# Mutating a nanobody against a VRR-NUC domain-containing protein

The target is a VRR-NUC domain-containing protein.

Target sequence: MLENKIERYLKDEIEKINGKTFKFSSPGNNGVPDRIILHQGNTYFVELKKPGEKLRPLQKAVKKRFNKLGFNVYVLDSIDSVNGFIANIGGDQFHD

Starting nanobody, numbered sequentially along the chain: EVQLVESGGGLVQAGGSLRLSCVASGITFLPALMAWYRQPPGNERDWVATILGDIELYADSVKGRFTVSRDNAKNTLYLQMNSLEPEDTATYYCWDQKNKIWGQGTLVTVSS

Here is the predicted structure of the unmutated complex.
Amino acid sequence: MLENKIERYLKDEIEKINGKTFKFSSPGNNGVPDRIILHQGNTYFVELKKPGEKLRPLQKAVKKRFNKLGFNVYVLDSIDSVNGFIANIGGDQFHD
Amino acid sequence: EVQLVESGGGLVQAGGSLRLSCVASGITFLPALMAWYRQPPGNERDWVATILGDIELYADSVKGRFTVSRDNAKNTLYLQMNSLEPEDTATYYCWDQKNKIWGQGTLVTVSS
């Protein structure tokens, strides 16, 4: 499964539930997630990976920093993981 | 009981600058995640910038021109807008995701 297929699938599925996906810039902050997802006033942070690819050490450190601030970074590397993510954000309070 | 009040909007010439403020009341501290959105006339609300703790995140359309910041002692969120373009014309809203509260908005009009 190519990463660009996962990216397109995520965008399409988020749009079907009236959400939006964005790339973003964070000057001076390396290892931040690839995408921000906005859905029904909620913000979700997503790191896209090729199938089987793991977070780099800097990305793991950033994920921990986000967690301490009360926000998860979702690591999505497959169609199945995107489907699981969509199911979670369609329900109440599955983050943290 | 929680309220957000934006201010600092107005009419400005293209290339100009404005600083928006969002003062929170009814809470002791600003939540870690605060955001700015904007709604151009006749269009849907669009994301501008988010601050998570001290981490600043920007939409591509505003990066390098806008700066989001916070002053926790004053319970105030700021948006410094430089090099304004007519496409930046919108009502700007601050968003408190934790409490699910929008401000009433402040209008920014950028003339060419």

All structures and effects on binding here are a prediction model's plausible estimates, not measurements.

## 1. T28W

Binder T28, in CDR1, has no steady contact with the target. Replacing it with tryptophan is predicted to be neutral. The large ring finds no partner either, which probably explains the indifference. The starting design remains the reference, against which the next mutant is built and compared.

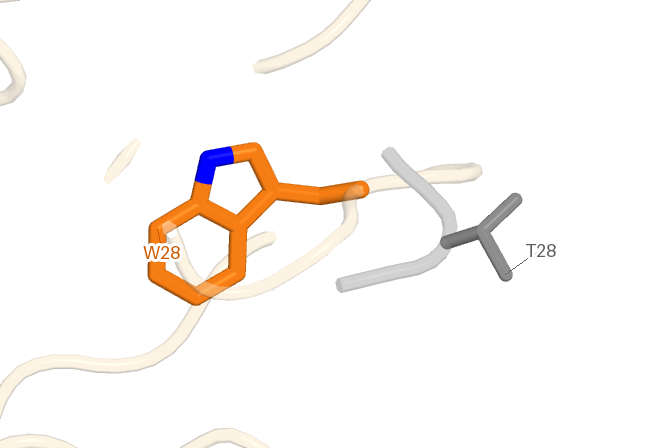
T28W, with no target residue near enough to draw; close-ups show the old side chain in gray, the new one in orange and target residues in blue. Only one of the repeated predictions is pictured each time, with dashes for its possible hydrogen bonds; some don't hold up in repeat predictions, and the text doesn't count them.

## 2. Y58D

In CDR2, binder Y58 rests against target P27 and forms a backbone-to-backbone hydrogen bond with target S25. Aspartate is predicted to be beneficial, and this mutant becomes the reference.

D58 keeps the backbone bond but leaves P27. Elsewhere, binder A32 now meets target L69 and binder I55 meets target N29, while binder W95 loses its hydrogen bond to the target G41 backbone. The short, charged side chain may let the nanobody settle slightly differently.

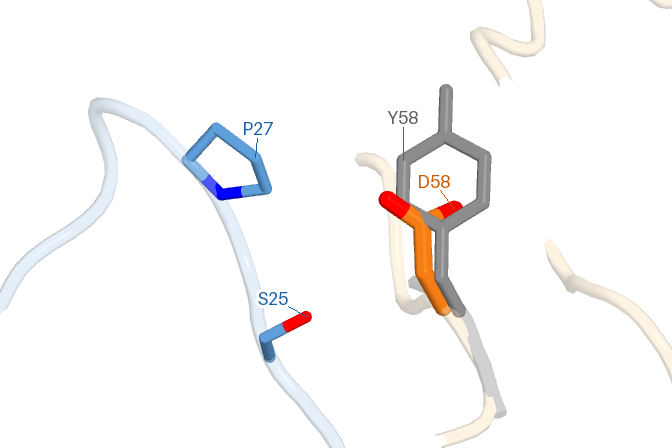
Y58D with target S25 and P27.

## 3. G53M + W95S

Binder G53, in CDR2, grazes target L69, and W95, in CDR3, lies against target G41. Together the mutations are predicted to be strongly deleterious, and both are dropped. The model cannot place this mutant reliably. Methionine may crowd the loop, or serine may leave a gap where the ring was; the pair does not separate these possibilities.

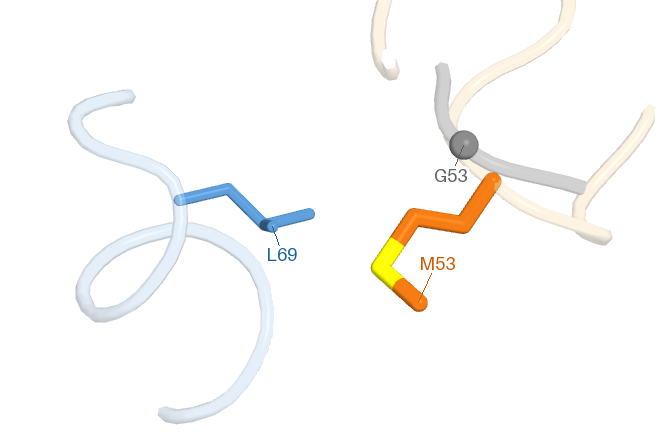
G53M with target L69.

## 4. A32G

The methyl group of binder A32, in CDR1, touches target L69. Removing it is predicted to be harmful, so alanine stays.

G32 has no steady contact, binder I55 leaves target N29, and binder Q97 stops packing against target N42. A new salt bridge between binder D54 and target R65 evidently does not compensate. Even a small nonpolar contact with L69 seems useful, though glycine may also loosen the loop.

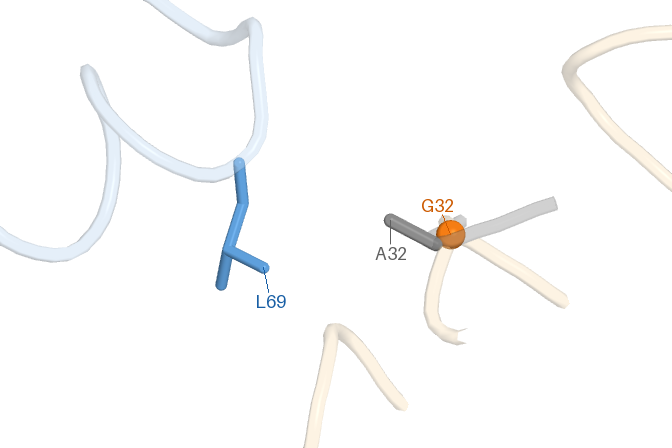
A32G with target L69.

## 5. G53D + Q97G

Binder G53 sits at the edge of target L69. Q97, in CDR3, lies along target G41, N42 and T43, hydrogen-bonding to both the backbone and side chain of T43. The combination is predicted to be very harmful and is discarded.

No trustworthy binding arrangement emerges. Glycine cannot make glutamine's side-chain bonds, and aspartate would put a charge beside a leucine, so either could be responsible.

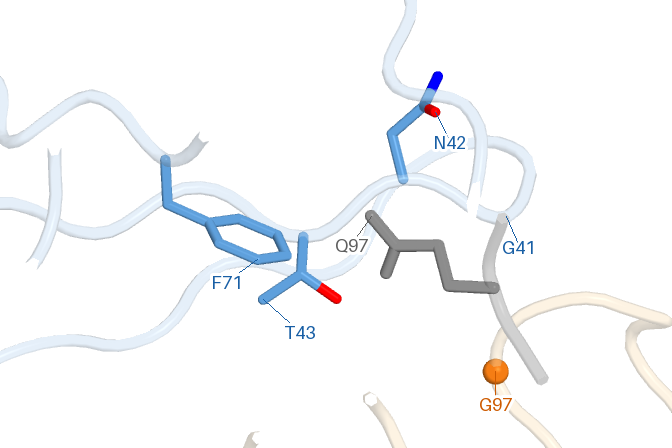
Q97G with target G41, N42, T43 and F71.

## 6. W95H

Binder W95 leans on target G41. Histidine here is predicted to be harmless, but with no gain the reference keeps tryptophan. H95 only brushes G41, and binder K100 loses its hydrogen bond to target N42. Neither that bond nor the full bulk of tryptophan appears essential.

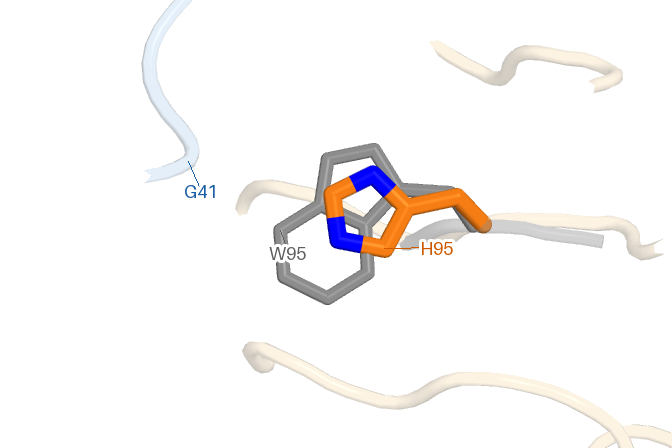
W95H with target G41.

## 7. L33R

Binder L33, in CDR1, nestles against target T43, F45 and F71. Arginine is predicted to be severely deleterious and is rejected. The docking becomes uncertain, probably because a long, charged side chain suits this largely hydrophobic patch poorly: burying it would cost favorable interactions with water.

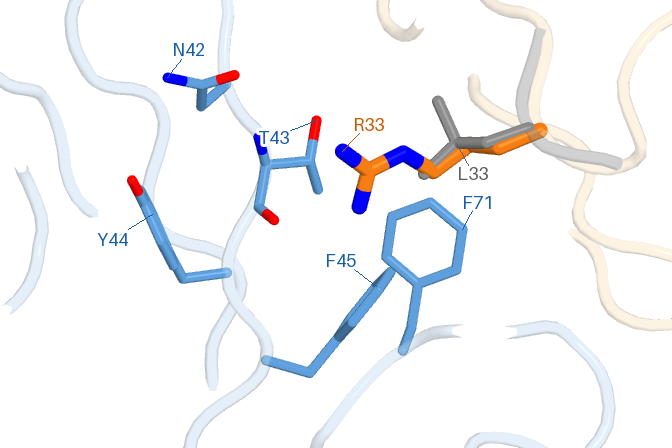
L33R overlaid on the reference pose, with target N42, T43, Y44, F45 and F71.

## 8. L33A + K100I

This mutant shortens binder L33, the partner of target T43, F45 and F71, and replaces K100, the CDR3 residue hydrogen-bonded to target N42. The pair is predicted to be highly harmful, and neither mutation is kept.

The model finds no convincing complex. Since the N42 bond disappears without penalty in mutant 6, the lost leucine bulk is the likelier cause, although neither mutation is tested alone.

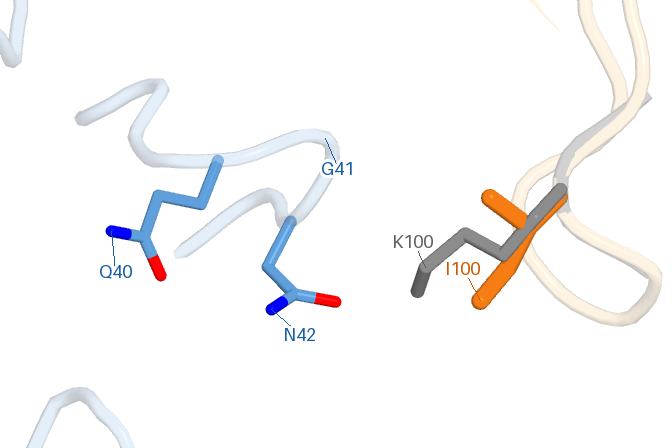
K100I overlaid on the reference pose, with target Q40, G41 and N42.

## 9. I55L + D58E

In CDR2, binder I55 contacts target N29, R65 and F66, while D58 holds the backbone bond to target S25. These conservative substitutions are predicted to be deleterious together, leaving the reference unchanged.

L55 retains the old partners and adds target V32. E58 keeps the backbone bond and also presses against target S25 and P27. The added contacts do not explain the decline, and a larger contact area is evidently no guarantee of improvement.

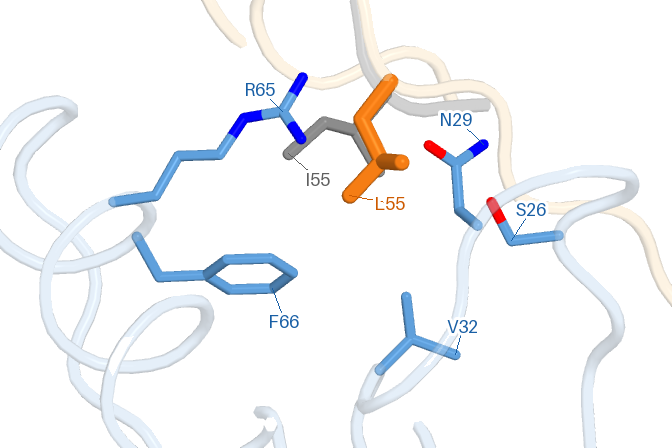
I55L with target S26, N29, V32, R65 and F66.

## 10. L33Y + W95Q

Binder L33 covers target T43, F45 and F71, and W95 abuts target G41. Changing both is predicted to be strongly harmful, so the mutant is set aside. Its position on the target is unresolved. Tyrosine may be too large and rigid for the space leucine fills, but glutamine at 95 could also contribute.

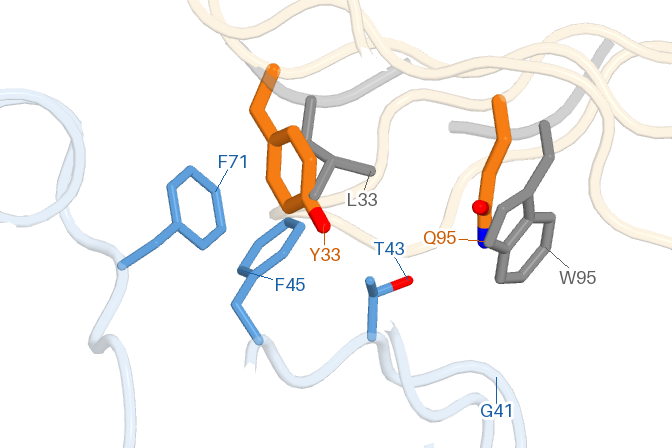
L33Y + W95Q with target G41, T43, F45 and F71.

## 11. L52N

Binder L52, in CDR2, sits in a hydrophobic cluster of target F45, F66, L69 and F71. The switch to asparagine is predicted to be severely deleterious, and leucine is retained.

The model no longer settles on a binding mode. Asparagine is close to leucine in size, so polarity is the likely problem: these target side chains offer its amide no good hydrogen-bond partner.

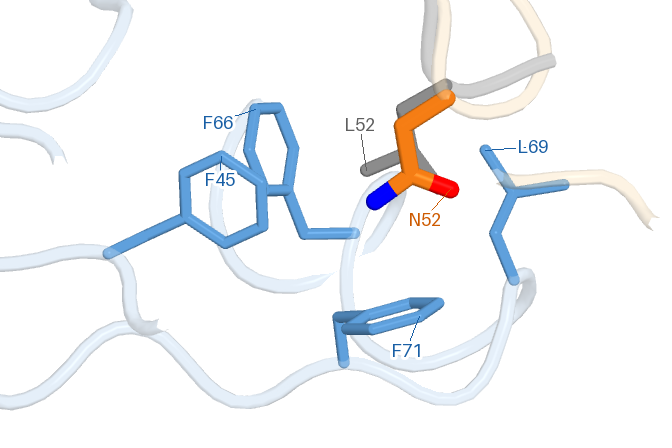
L52N overlaid on the reference pose, with target F45, F66, L69 and F71.

## 12. D58H

Binder D58 pairs with target S25 through the backbone. Histidine is predicted to be harmful and is not adopted.

The backbone bond survives. Binder W95 regains its bond to the target G41 backbone and binder I55 loses target N29, partly reversing the shifts in mutant 2. With tyrosine and histidine both behind aspartate, and glutamate behind as part of a pair, position 58 may prefer a short side chain.

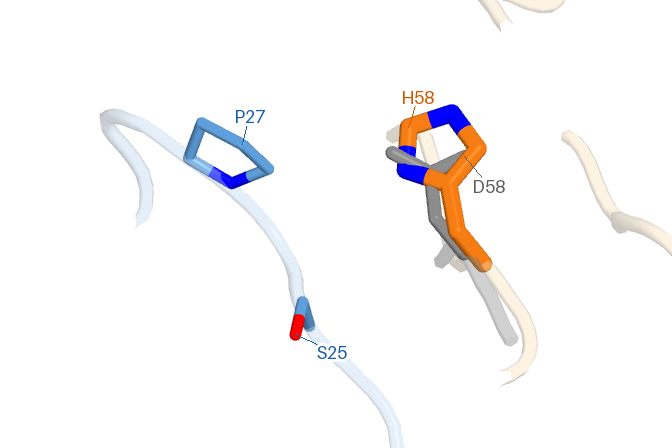
D58H with target S25 and P27.

## 13. L33N

Binder L33, against target T43, F45 and F71, now becomes a polar residue of similar size. This is predicted to be very deleterious, and the reference stands. No reliable pose is found. Alongside arginine, and the paired alanine and tyrosine mutants, this suggests that the site needs both leucine's nonpolar character and roughly its size.

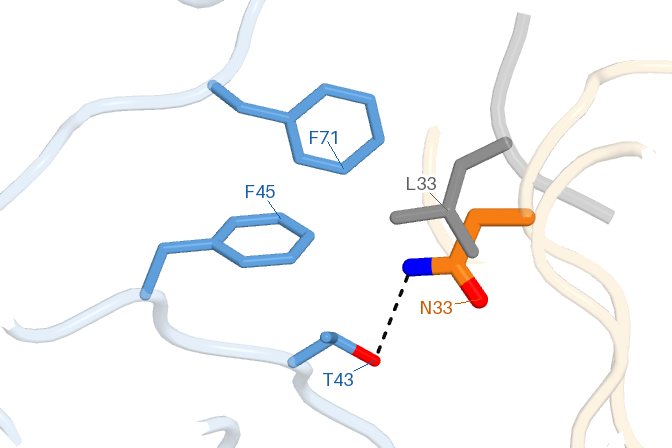
L33N with target T43, F45 and F71.

## 14. L52I + L57Q

Both leucines belong to the binder's CDR2: L52 touches target F45, F66, L69 and F71, and L57 touches target F24 and F45. The double mutation is predicted to be highly deleterious and goes no further.

The complex cannot be modelled with confidence. Glutamine would bring a polar group against aromatic rings, while isoleucine branches nearer the backbone and may fit the cluster poorly. Their separate effects are unknown.

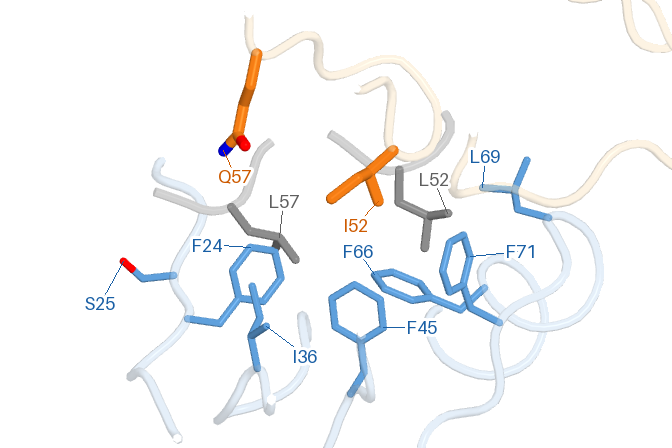
L52I + L57Q with target F24, S25, I36, F45, F66, L69 and F71.

## 15. A32V + I55F

Binder A32 touches target L69, and I55 lies against target N29, R65 and F66. Enlarging both is predicted to be helpful, and this mutant is the new reference.

Binder V32 keeps the L69 contact. F55 holds isoleucine's partners and extends to target V32, V62 and L69, although binder L33 slips off target F45. Fuller nonpolar coverage of the target helix bearing R65, F66 and L69 plausibly explains the gain, but neither mutation can be credited individually.

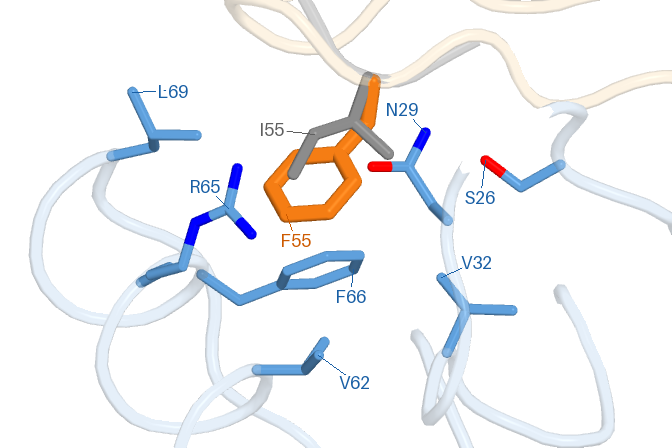
I55F with target S26, N29, V32, V62, R65, F66 and L69.

## 16. T28W + A59P

Neither binder T28 in CDR1 nor A59 in CDR2 contacts the target steadily. The pair is predicted to be beneficial, and both mutations enter the reference.

W28 still has no partner, while P59 skims target K23 and F24. Binder L33 recovers target F45. Meanwhile, binder F55 leaves target V62, Q97 stops packing against target T43 while keeping its hydrogen bonds, and K100 loses its bond to target N42. T28W alone is neutral in the starting design, which points tentatively to proline, perhaps through stiffening the backbone beside D58.

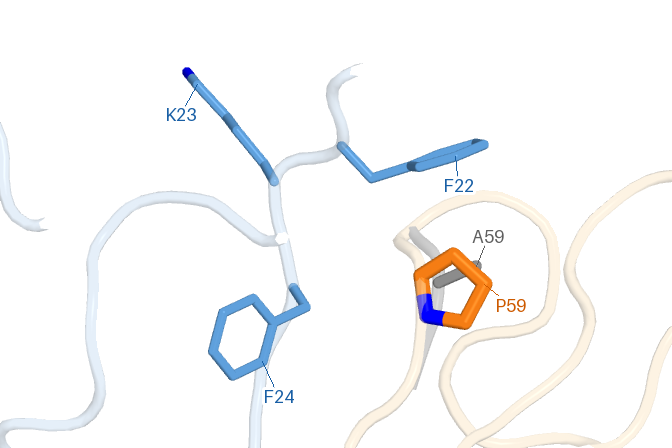
A59P with target F22, K23 and F24.

## 17. E56W

Binder E56, in CDR2, makes a backbone hydrogen bond to target S26 and rests on target P27. Tryptophan is predicted to be strongly deleterious, so glutamate stays. W56 preserves both interactions, leaving the large drop unexplained by the contacts. Lost negative charge or excess bulk beside this target loop might be involved.

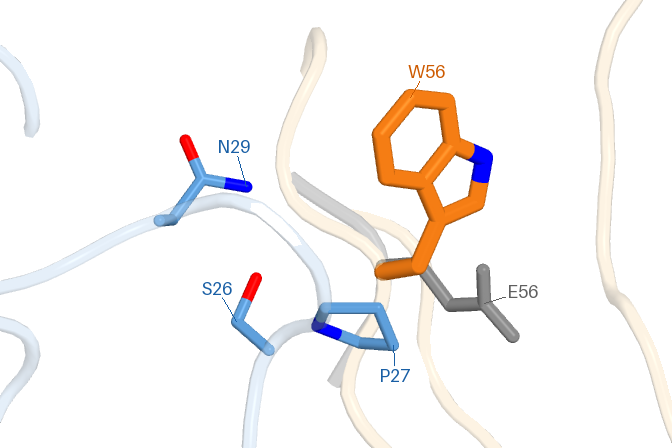
E56W with target S26, P27 and N29.

## 18. V32G + K100M

Binder V32 sits against target L69, while K100 now only grazes target N42. This pairing is predicted to be harmful and is not carried forward.

G32 loses L69, and M100 settles against target G41. The hydrogen bond to the G41 backbone, which binder W95 makes again in the reference, passes to binder Q97, which stops packing against target N42. Glycine at 32 is also unfavorable alone in mutant 4, making it the likelier cause.

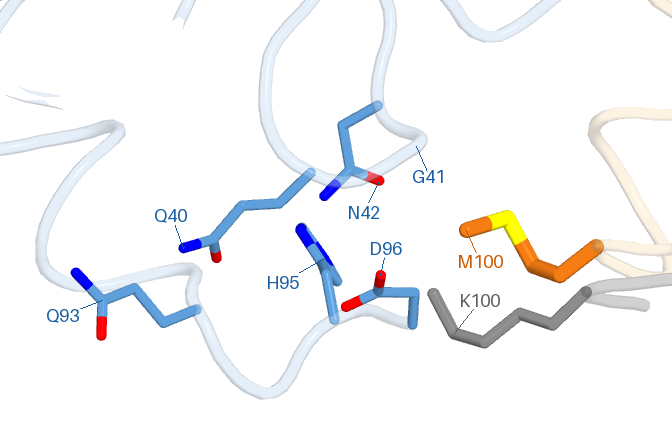
K100M with target Q40, G41, N42, Q93, H95 and D96.

## 19. L52V + F55M

Binder L52 contacts target F45, F66, L69 and F71, and F55 covers target N29, R65, F66 and L69. Together, these hydrophobic replacements are predicted to be deleterious, and the reference is kept.

V52 reaches only L69 and F71, and M55 only R65 and F66. Both give up partners, suggesting that nonpolar character is insufficient without the size and shape to fill this surface.

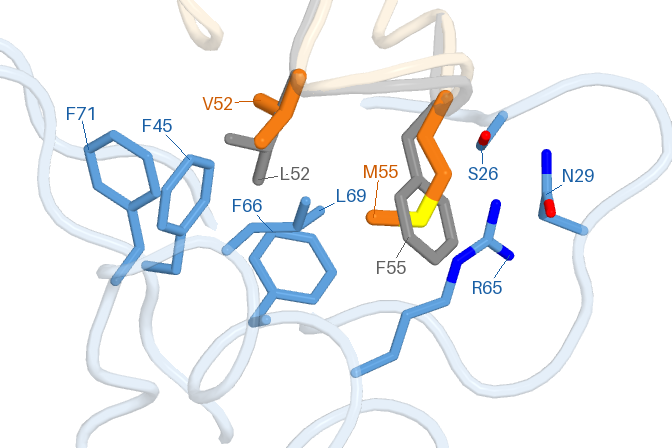
L52V + F55M with target S26, N29, F45, R65, F66, L69 and F71.

## The final design and what the target favors

The best design overall is mutant 16, carrying T28W + A32V + I55F + Y58D + A59P. It has a confidently modelled interface and is predicted to bind far better than the starting nanobody.

Final sequence: EVQLVESGGGLVQAGGSLRLSCVASGIWFLPVLMAWYRQPPGNERDWVATILGDFELDPDSVKGRFTVSRDNAKNTLYLQMNSLEPEDTATYYCWDQKNKIWGQGTLVTVSS

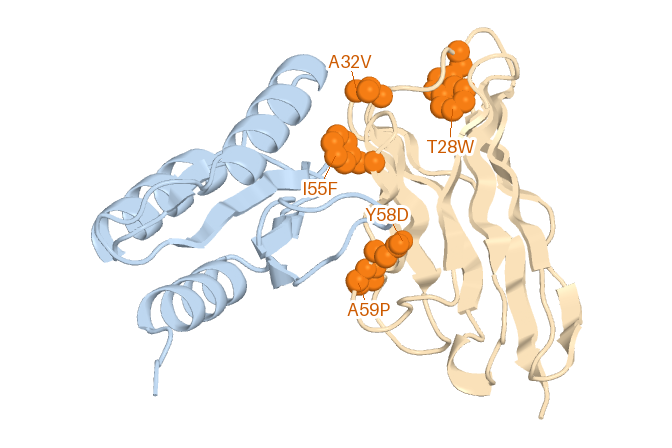
The final complex, with the target in pale blue, the binder in pale orange and side chains that differ from the start as orange spheres.

The predictions favor well-fitted nonpolar side chains over target F24, F45, F66, L69 and F71. Leucine is preferred at binder positions 33 and 52, and L57 is worth preserving, though it is changed only in a pair. Valine at 32 together with phenylalanine at 55 suits the target helix around L69.

At the target's S25–P27 loop, the predictions favor the backbone hydrogen bonds of binder positions 56 and 58, with glutamate at 56, a short aspartate at 58 and probably proline at 59. Binder Q97 supplies polar bonds to target T43, whereas position 95 tolerates histidine and W28 has no demonstrated role. The framework contacts persist but are untested: binder W47 against target F22, F24, I36 and L38, binder Y37 against target L38, and a salt bridge from binder E44 to target K20.

The predictions argue against polar or charged residues in the hydrophobic center, glycine at binder position 32, tryptophan at 56 and the larger residues tried at 58. Replacing G53 also warrants caution, although the evidence comes only from paired mutations.